Substitutions in an antibody Fv against an Smr domain

The target is an Smr domain-containing protein from Actinomycetes.

Target sequence: MTLTLDLHPLFRSDRDIDRAVREIIFRAAATKADRVEIISGKGSGKLRTRVLATLRQPHLKRLYRSFEADPSNQGRIVVHFG

Starting Fv and first template, numbered sequentially along each chain: VH: EVKLVESGGGLVQPGGSLRLACATSGFTFSYYEMSWVRQPPGKALEWLGFIRSEANGSTTEYSASVKGRFTISRDNSQSSLYLQMNTLRAEDSATYYCARHLYLSFSILDYWGQGTLVTVSA VL: DIVMTQSPSSLAVSAGEKVTMNCKSSQSLYYSDFGGNFLAWYQQKPGQSPKLLIYWADDRYSGVPDRFTGSGSGTDFALTISSVQAEDLAVYYCKQLLLPPTFGGGTKLEIK

Every structure and binding effect described here is a computational prediction, not a measurement.

1. Problem: VL W56, in CDR-L2, packs against target R19 and E23. Good or bad for predicted binding: W56Y? Solution: Very bad, and the template stays. The model cannot place the variant reliably. Tryptophan's double ring probably covers these long helical side chains better than tyrosine's single ring.

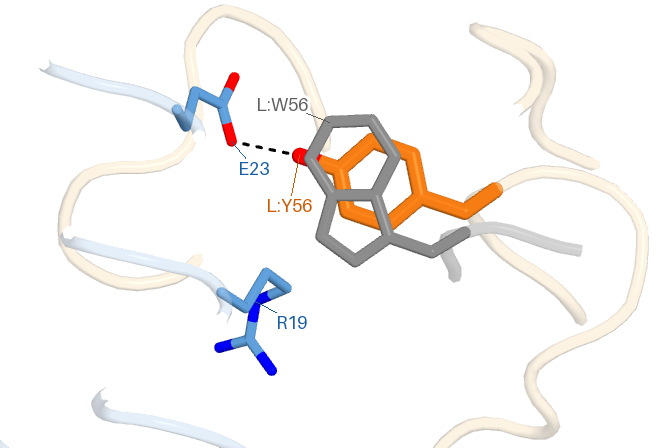
VL W56Y beside target R19 and E23, with the old side chain gray, the new one orange and target residues blue. Only one of the repeated predictions is pictured each time, with dashes for its possible hydrogen bonds; the text goes by what most predictions agree on, which may be fewer bonds.

2. Problem: VH Y103, in CDR-H3, hydrogen-bonds to the backbone of target D6 and packs against D6 and L10. Does Y103V strengthen or weaken the modelled complex? Solution: It weakens it, and is dropped. No dependable pose emerges, but valine lacks both the ring and the hydroxyl, and either could matter.

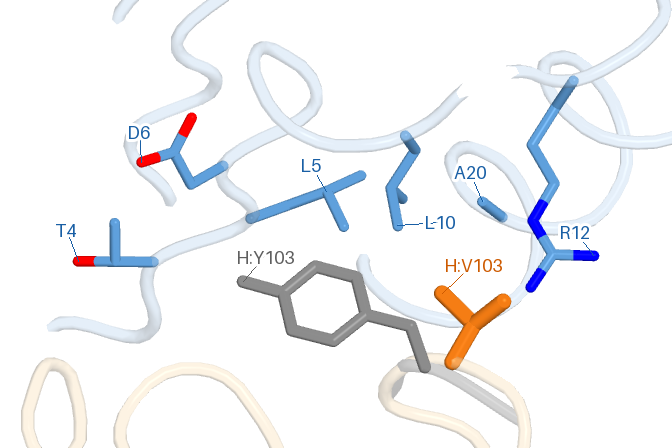
VH Y103V near target L5, D6 and L10.

3. Problem: Besides VH Y103 and VL W56, the template uses VL F38 to pack against target F26, and VL D59 to form salt bridges with target R15 and R19. Does VH Y103F + VL F38V + VL W56Y + VL D59Q do anything to predicted binding? Solution: Yes, it weakens it, so the template stands. The pose is uncertain, and the loss cannot be divided among the missing hydroxyl, ring surface and charge.

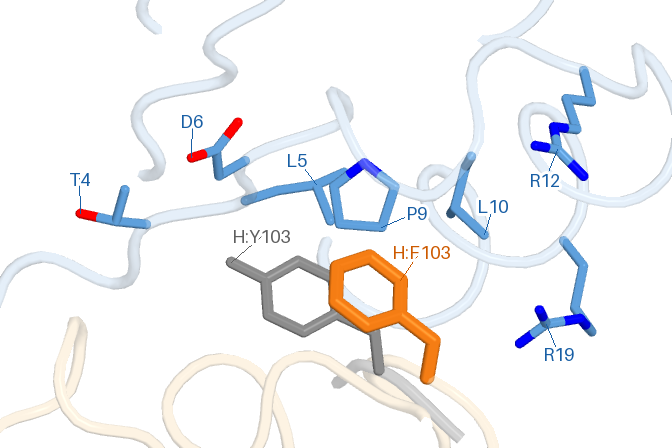
VH Y103F near target D6, P9 and L10.

4. Problem: In CDR-L1, VL D33 forms a salt bridge with target R62 and touches L63. VL F34 packs against target R22, E23 and F26, and its backbone hydrogen-bonds to R22. VH Y32 makes no lasting contact. Will VH Y32F + VL D33Y + VL F34N let the binder engage more strongly in the model? Solution: No, far less strongly, and it is discarded. The variant has no trustworthy pose. Losing the acid or the VL F34 ring could each be responsible.

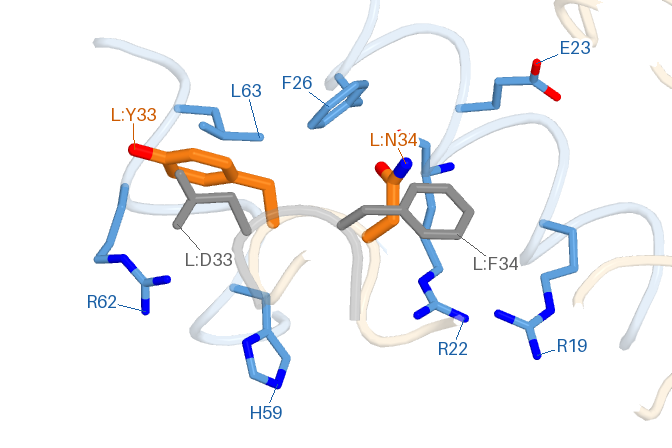
VL D33Y + F34N laid onto the template's pose, near target R22, F26 and R62.

5. Problem: VH N56, in CDR-H2, grazes target T2 and L3, while VL D33 and F34 hold the contacts just described. Could VH N56D + VL D33T + VL F34Y weaken the predicted interaction? Solution: Yes, it likely weakens it greatly, and the template is unchanged. The pose is again unresolved. Keeping a ring at VL 34 is not enough in this combination.

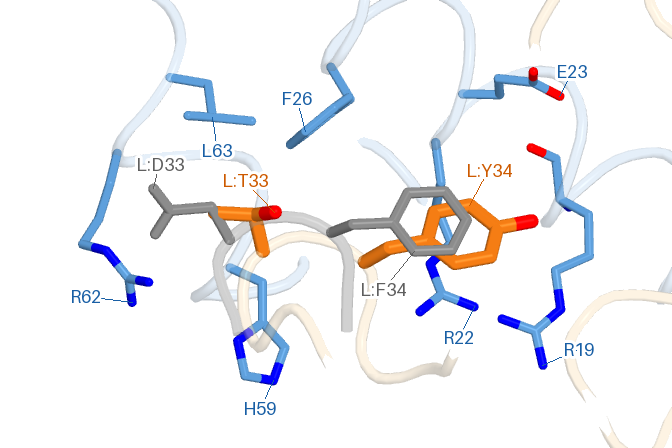
VL D33T + F34Y laid onto the template's pose, near target R22, F26 and R62.

6. Problem: VH E33, in CDR-H1, forms a salt bridge with target R27. Good or bad for predicted binding: E33N? Solution: Good, and this becomes the template. VH N33 makes no steady contact, and VH S105 also loses a hydrogen bond to target E23, so the contacts do not explain the gain. A salt bridge may not always repay the cost of removing water from its charges.

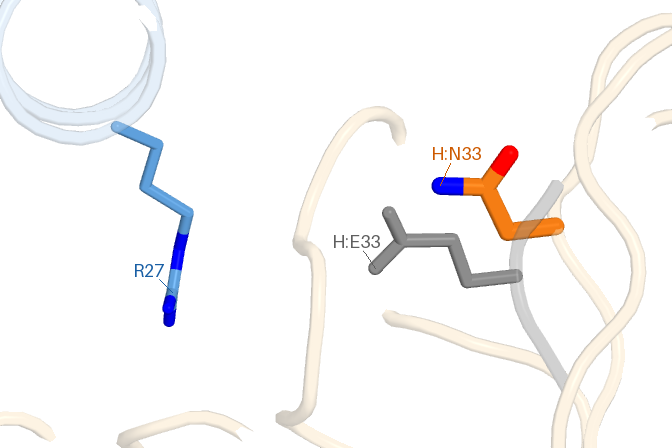
VH E33N beside target R27.

7. Problem: VL F34 still lies against target R22, E23 and F26. Does F34H strengthen or weaken the modelled complex? Solution: It weakens it sharply, and phenylalanine stays. No reliable pose is found. This lone substitution suggests that a smaller, more polar ring suits the helix surface poorly.

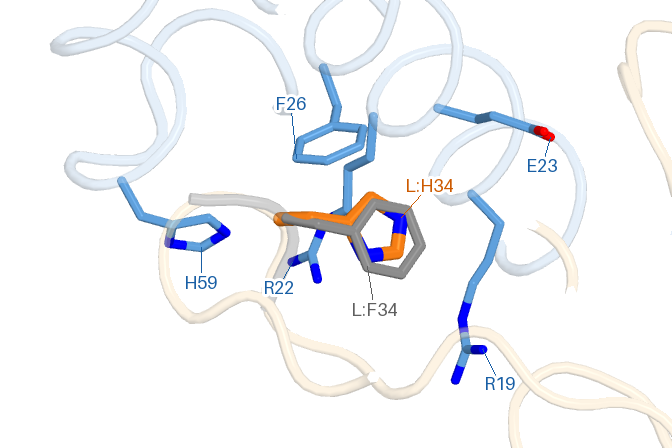
VL F34H near target R22, E23 and F26.

8. Problem: VH S58, in CDR-H2, has no steady contact with the target. Does S58G do anything to predicted binding? Solution: Yes, it weakens it, and the template is retained. Glycine makes no steady contact either, leaving the loss unexplained.

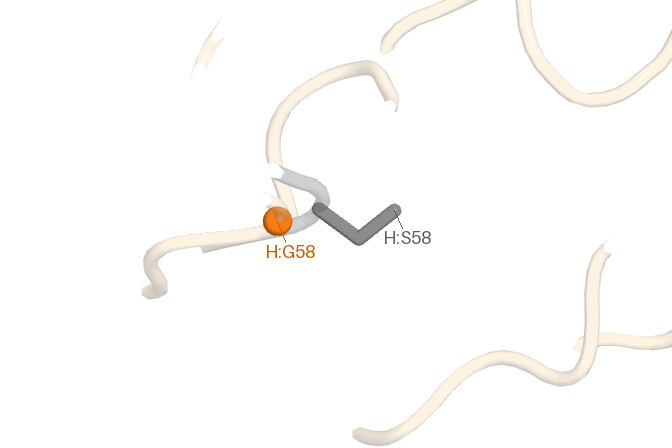
VH S58G, with no target residue close enough to draw.

9. Problem: VH L104, in CDR-H3, packs against target L5 and L7, while VL F34 and F38 both touch target F26. Will VH L104I + VL F34Y + VL F38W let the binder engage more strongly in the model? Solution: No, far less strongly, and it is set aside. VH I104 touches target L5 and A20, VL Y34 adds a backbone hydrogen bond to target H59, and VL W38 also reaches target E23 and R27. VH F106, however, stops packing against target E23. The larger rings may crowd it out.

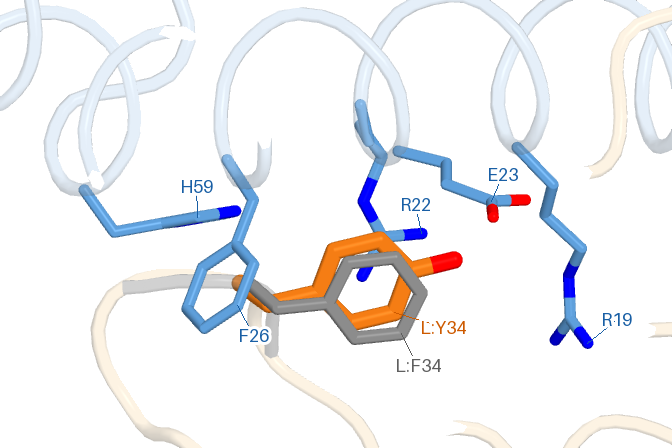
VL F34Y near target R22, F26 and H59.

10. Problem: VH Y103 now packs against target P9 and L10 and still bonds to the D6 backbone. VL F34 and F38 meet target F26. Could VH Y103F + VL F34L + VL F38Y weaken the predicted interaction? Solution: Yes, probably by a lot, so the template holds. With no credible pose, the cause is unclear, though every variant replacing any of these aromatics has fared worse.

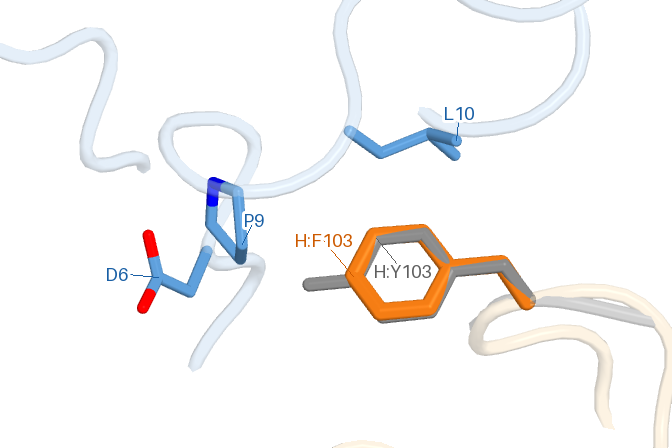
VH Y103F laid onto the template's pose, near target D6, P9 and L10.

11. Problem: VH R52 makes no steady contact, VH L104 packs against target L5 and L7, and VL Y31 rests on target F26. Good or bad for predicted binding: VH R52L + VH L104G + VL Y31H? Solution: Good, and all three enter the template. VH L52 stays clear, VH G104 brushes target L5 and E23, and VL H31 still meets target F26. VL Y55 gains a hydrogen bond to target D16. Yet the VH S107 bond to target R27 and the VL D33 bridge to target R62 disappear, and VH R100 nears the like-charged target R12. Glycine may let CDR-H3 settle differently, but no substitution can be singled out.

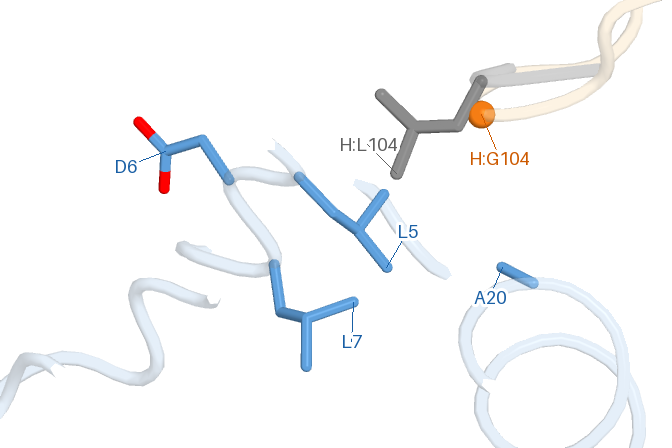
VH L104G near target L5, L7 and A20.

12. Problem: VL S32, in CDR-L1, makes glancing contact with target H59. Does S32E strengthen or weaken the modelled complex? Solution: It does neither, and the template stays. Glutamate forms a salt bridge with target R62, but water may compete well enough to cancel the benefit.

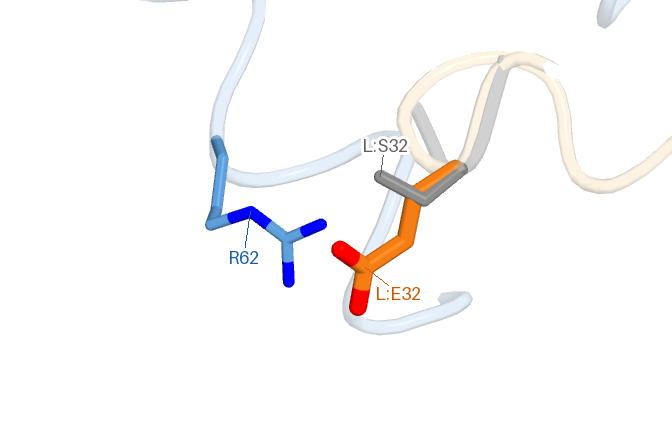
VL S32E beside target R62.

13. Problem: VH G104 brushes target L5 and E23, and VH S105 hydrogen-bonds to that E23. VL F38 packs against target F26, and the VL L97 backbone bonds to target R27. Does VH G104S + VH S105F + VL F38L + VL L97Y do anything to predicted binding? Solution: Yes, it weakens it greatly, and none is kept. The model settles on no clear pose. Added bulk in CDR-H3 is one plausible cause.

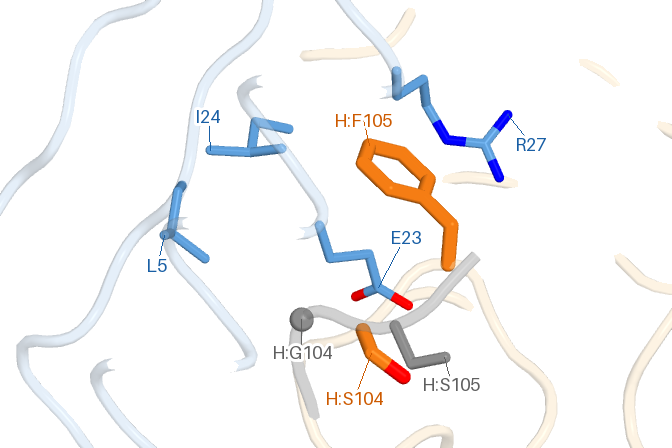
VH G104S + S105F near target L5, E23, I24 and R27.

14. Problem: VH N56 now packs against target T4 and hydrogen-bonds to its backbone. Will N56E let the binder engage more strongly in the model? Solution: No, less strongly, so asparagine remains. Glutamate keeps both contacts and adds target L3, and VL Y61 gains target R12, but VH A55 loses target T4. A charge may be costly against this uncharged stretch of strand.

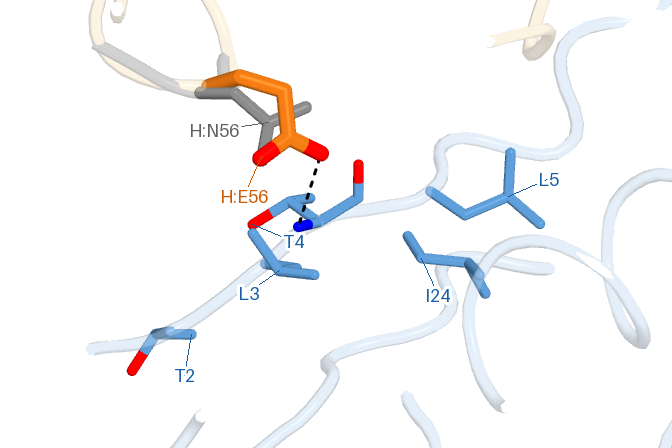
VH N56E near target T2, L3 and T4.

15. Problem: VH S53 and S58 make no steady contact, VH S107 skims target E23 and R27, and VL S32 skims target H59. Could VH S53N + VH S58G + VH S107L + VL S32E weaken the predicted interaction? Solution: Unlikely; it should strengthen it, and this becomes the template. Contacts change little: VL E32 also grazes target R62, and VH Y103 stops packing against target D6. They do not account for the gain. Since S58G alone was harmful and S32E neutral, the other two substitutions or the combination may be responsible.

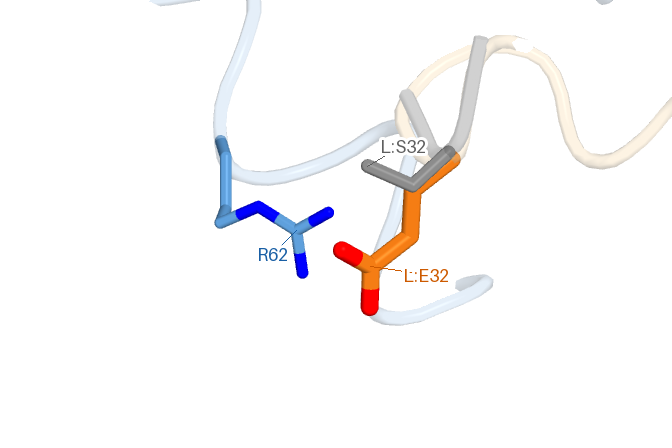
VL S32E beside target R62.

16. Problem: VH A55 packs against target T4, VH L102 has no steady contact, and VH G104 lightly touches target L5, F11, A20 and E23. The VL G35 backbone bonds to target R22. Good or bad for predicted binding: VH A55R + VH L102G + VH G104N + VL G35F? Solution: Very bad, and the template stands. VH R55 forms a salt bridge with target D6, VH N104 bonds to that residue's backbone, and the VH F106 backbone bonds to target R27. However, VL F35 loses the bond to target R22, VL F34 leaves target R19, and VL Y55 leaves target D16. Replacing the glycines may unseat VL from the helix.

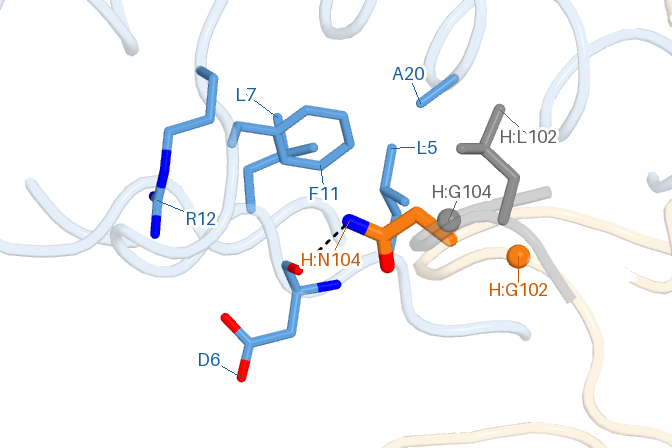
VH L102G + G104N near target L5, D6 and F11.

17. Problem: VH L52 grazes target L3, and VH S105 grazes target E23. Framework residue VL Y55 packs against and hydrogen-bonds to target D16, and VL L98 packs against target F26. Does VH L52R + VH S105F + VL Y55F + VL L98H strengthen or weaken the modelled complex? Solution: It weakens it severely, and is discarded. No firm pose results. The lost VL Y55 hydroxyl may matter, as may VH S105F, which also appears in variant 13.

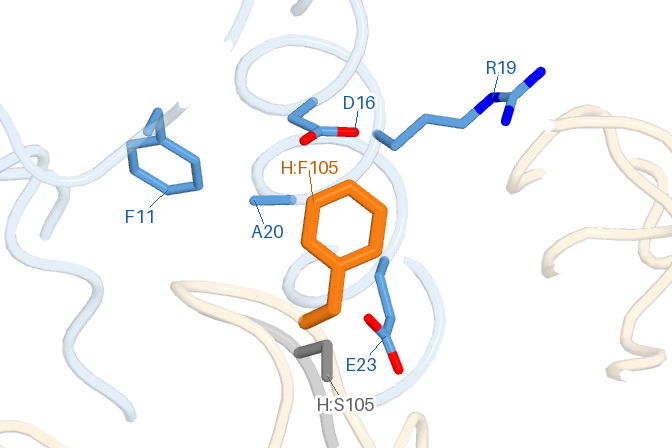
VH S105F laid onto the template's pose, near target R19, A20 and E23.

The best design is variant 15, which has a confidently modelled interface and is predicted to bind far better than the start. It carries VH E33N + R52L + S53N + S58G + L104G + S107L and VL Y31H + S32E.

Final sequences: VH: EVKLVESGGGLVQPGGSLRLACATSGFTFSYYNMSWVRQPPGKALEWLGFILNEANGGTTEYSASVKGRFTISRDNSQSSLYLQMNTLRAEDSATYYCARHLYGSFLILDYWGQGTLVTVSA VL: DIVMTQSPSSLAVSAGEKVTMNCKSSQSLYHEDFGGNFLAWYQQKPGQSPKLLIYWADDRYSGVPDRFTGSGSGTDFALTISSVQAEDLAVYYCKQLLLPPTFGGGTKLEIK

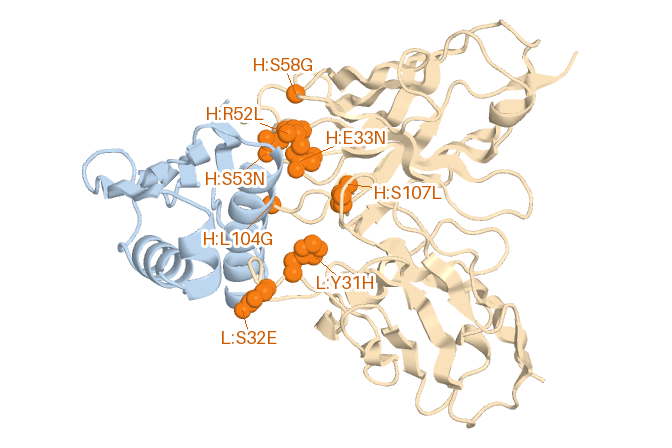
The final complex, with the target pale blue, the binder pale orange and side chains that differ from the start as orange spheres.

The predictions favor aromatic cover of the target helix from R19 to R27. The clearest preferences, each tested by a lone substitution, are tryptophan at VL 56, phenylalanine at VL 34 and, beside target D6 and L10, tyrosine at VH 103. VH F106 also lies along the helix, while VL H31, F38 and L98 gather around target F26.

Among polar contacts, the predictions favor neutral asparagine at VH 56 for the target T4 backbone. The best design also keeps VL D58 and D59 facing target R15, with D59 reaching R19, the VL Y55 hydroxyl at target D16, and the VL G35 backbone at target R22, though none of these was tested alone.

The predictions argue against shrinking the key aromatics and, less certainly, against adding bulk at VH 104, VH 105 or VL 35. Extra salt bridges are no guarantee: modelled binding is unchanged by adding one to target R62, and improves when VH 33 gives up its bridge to target R27.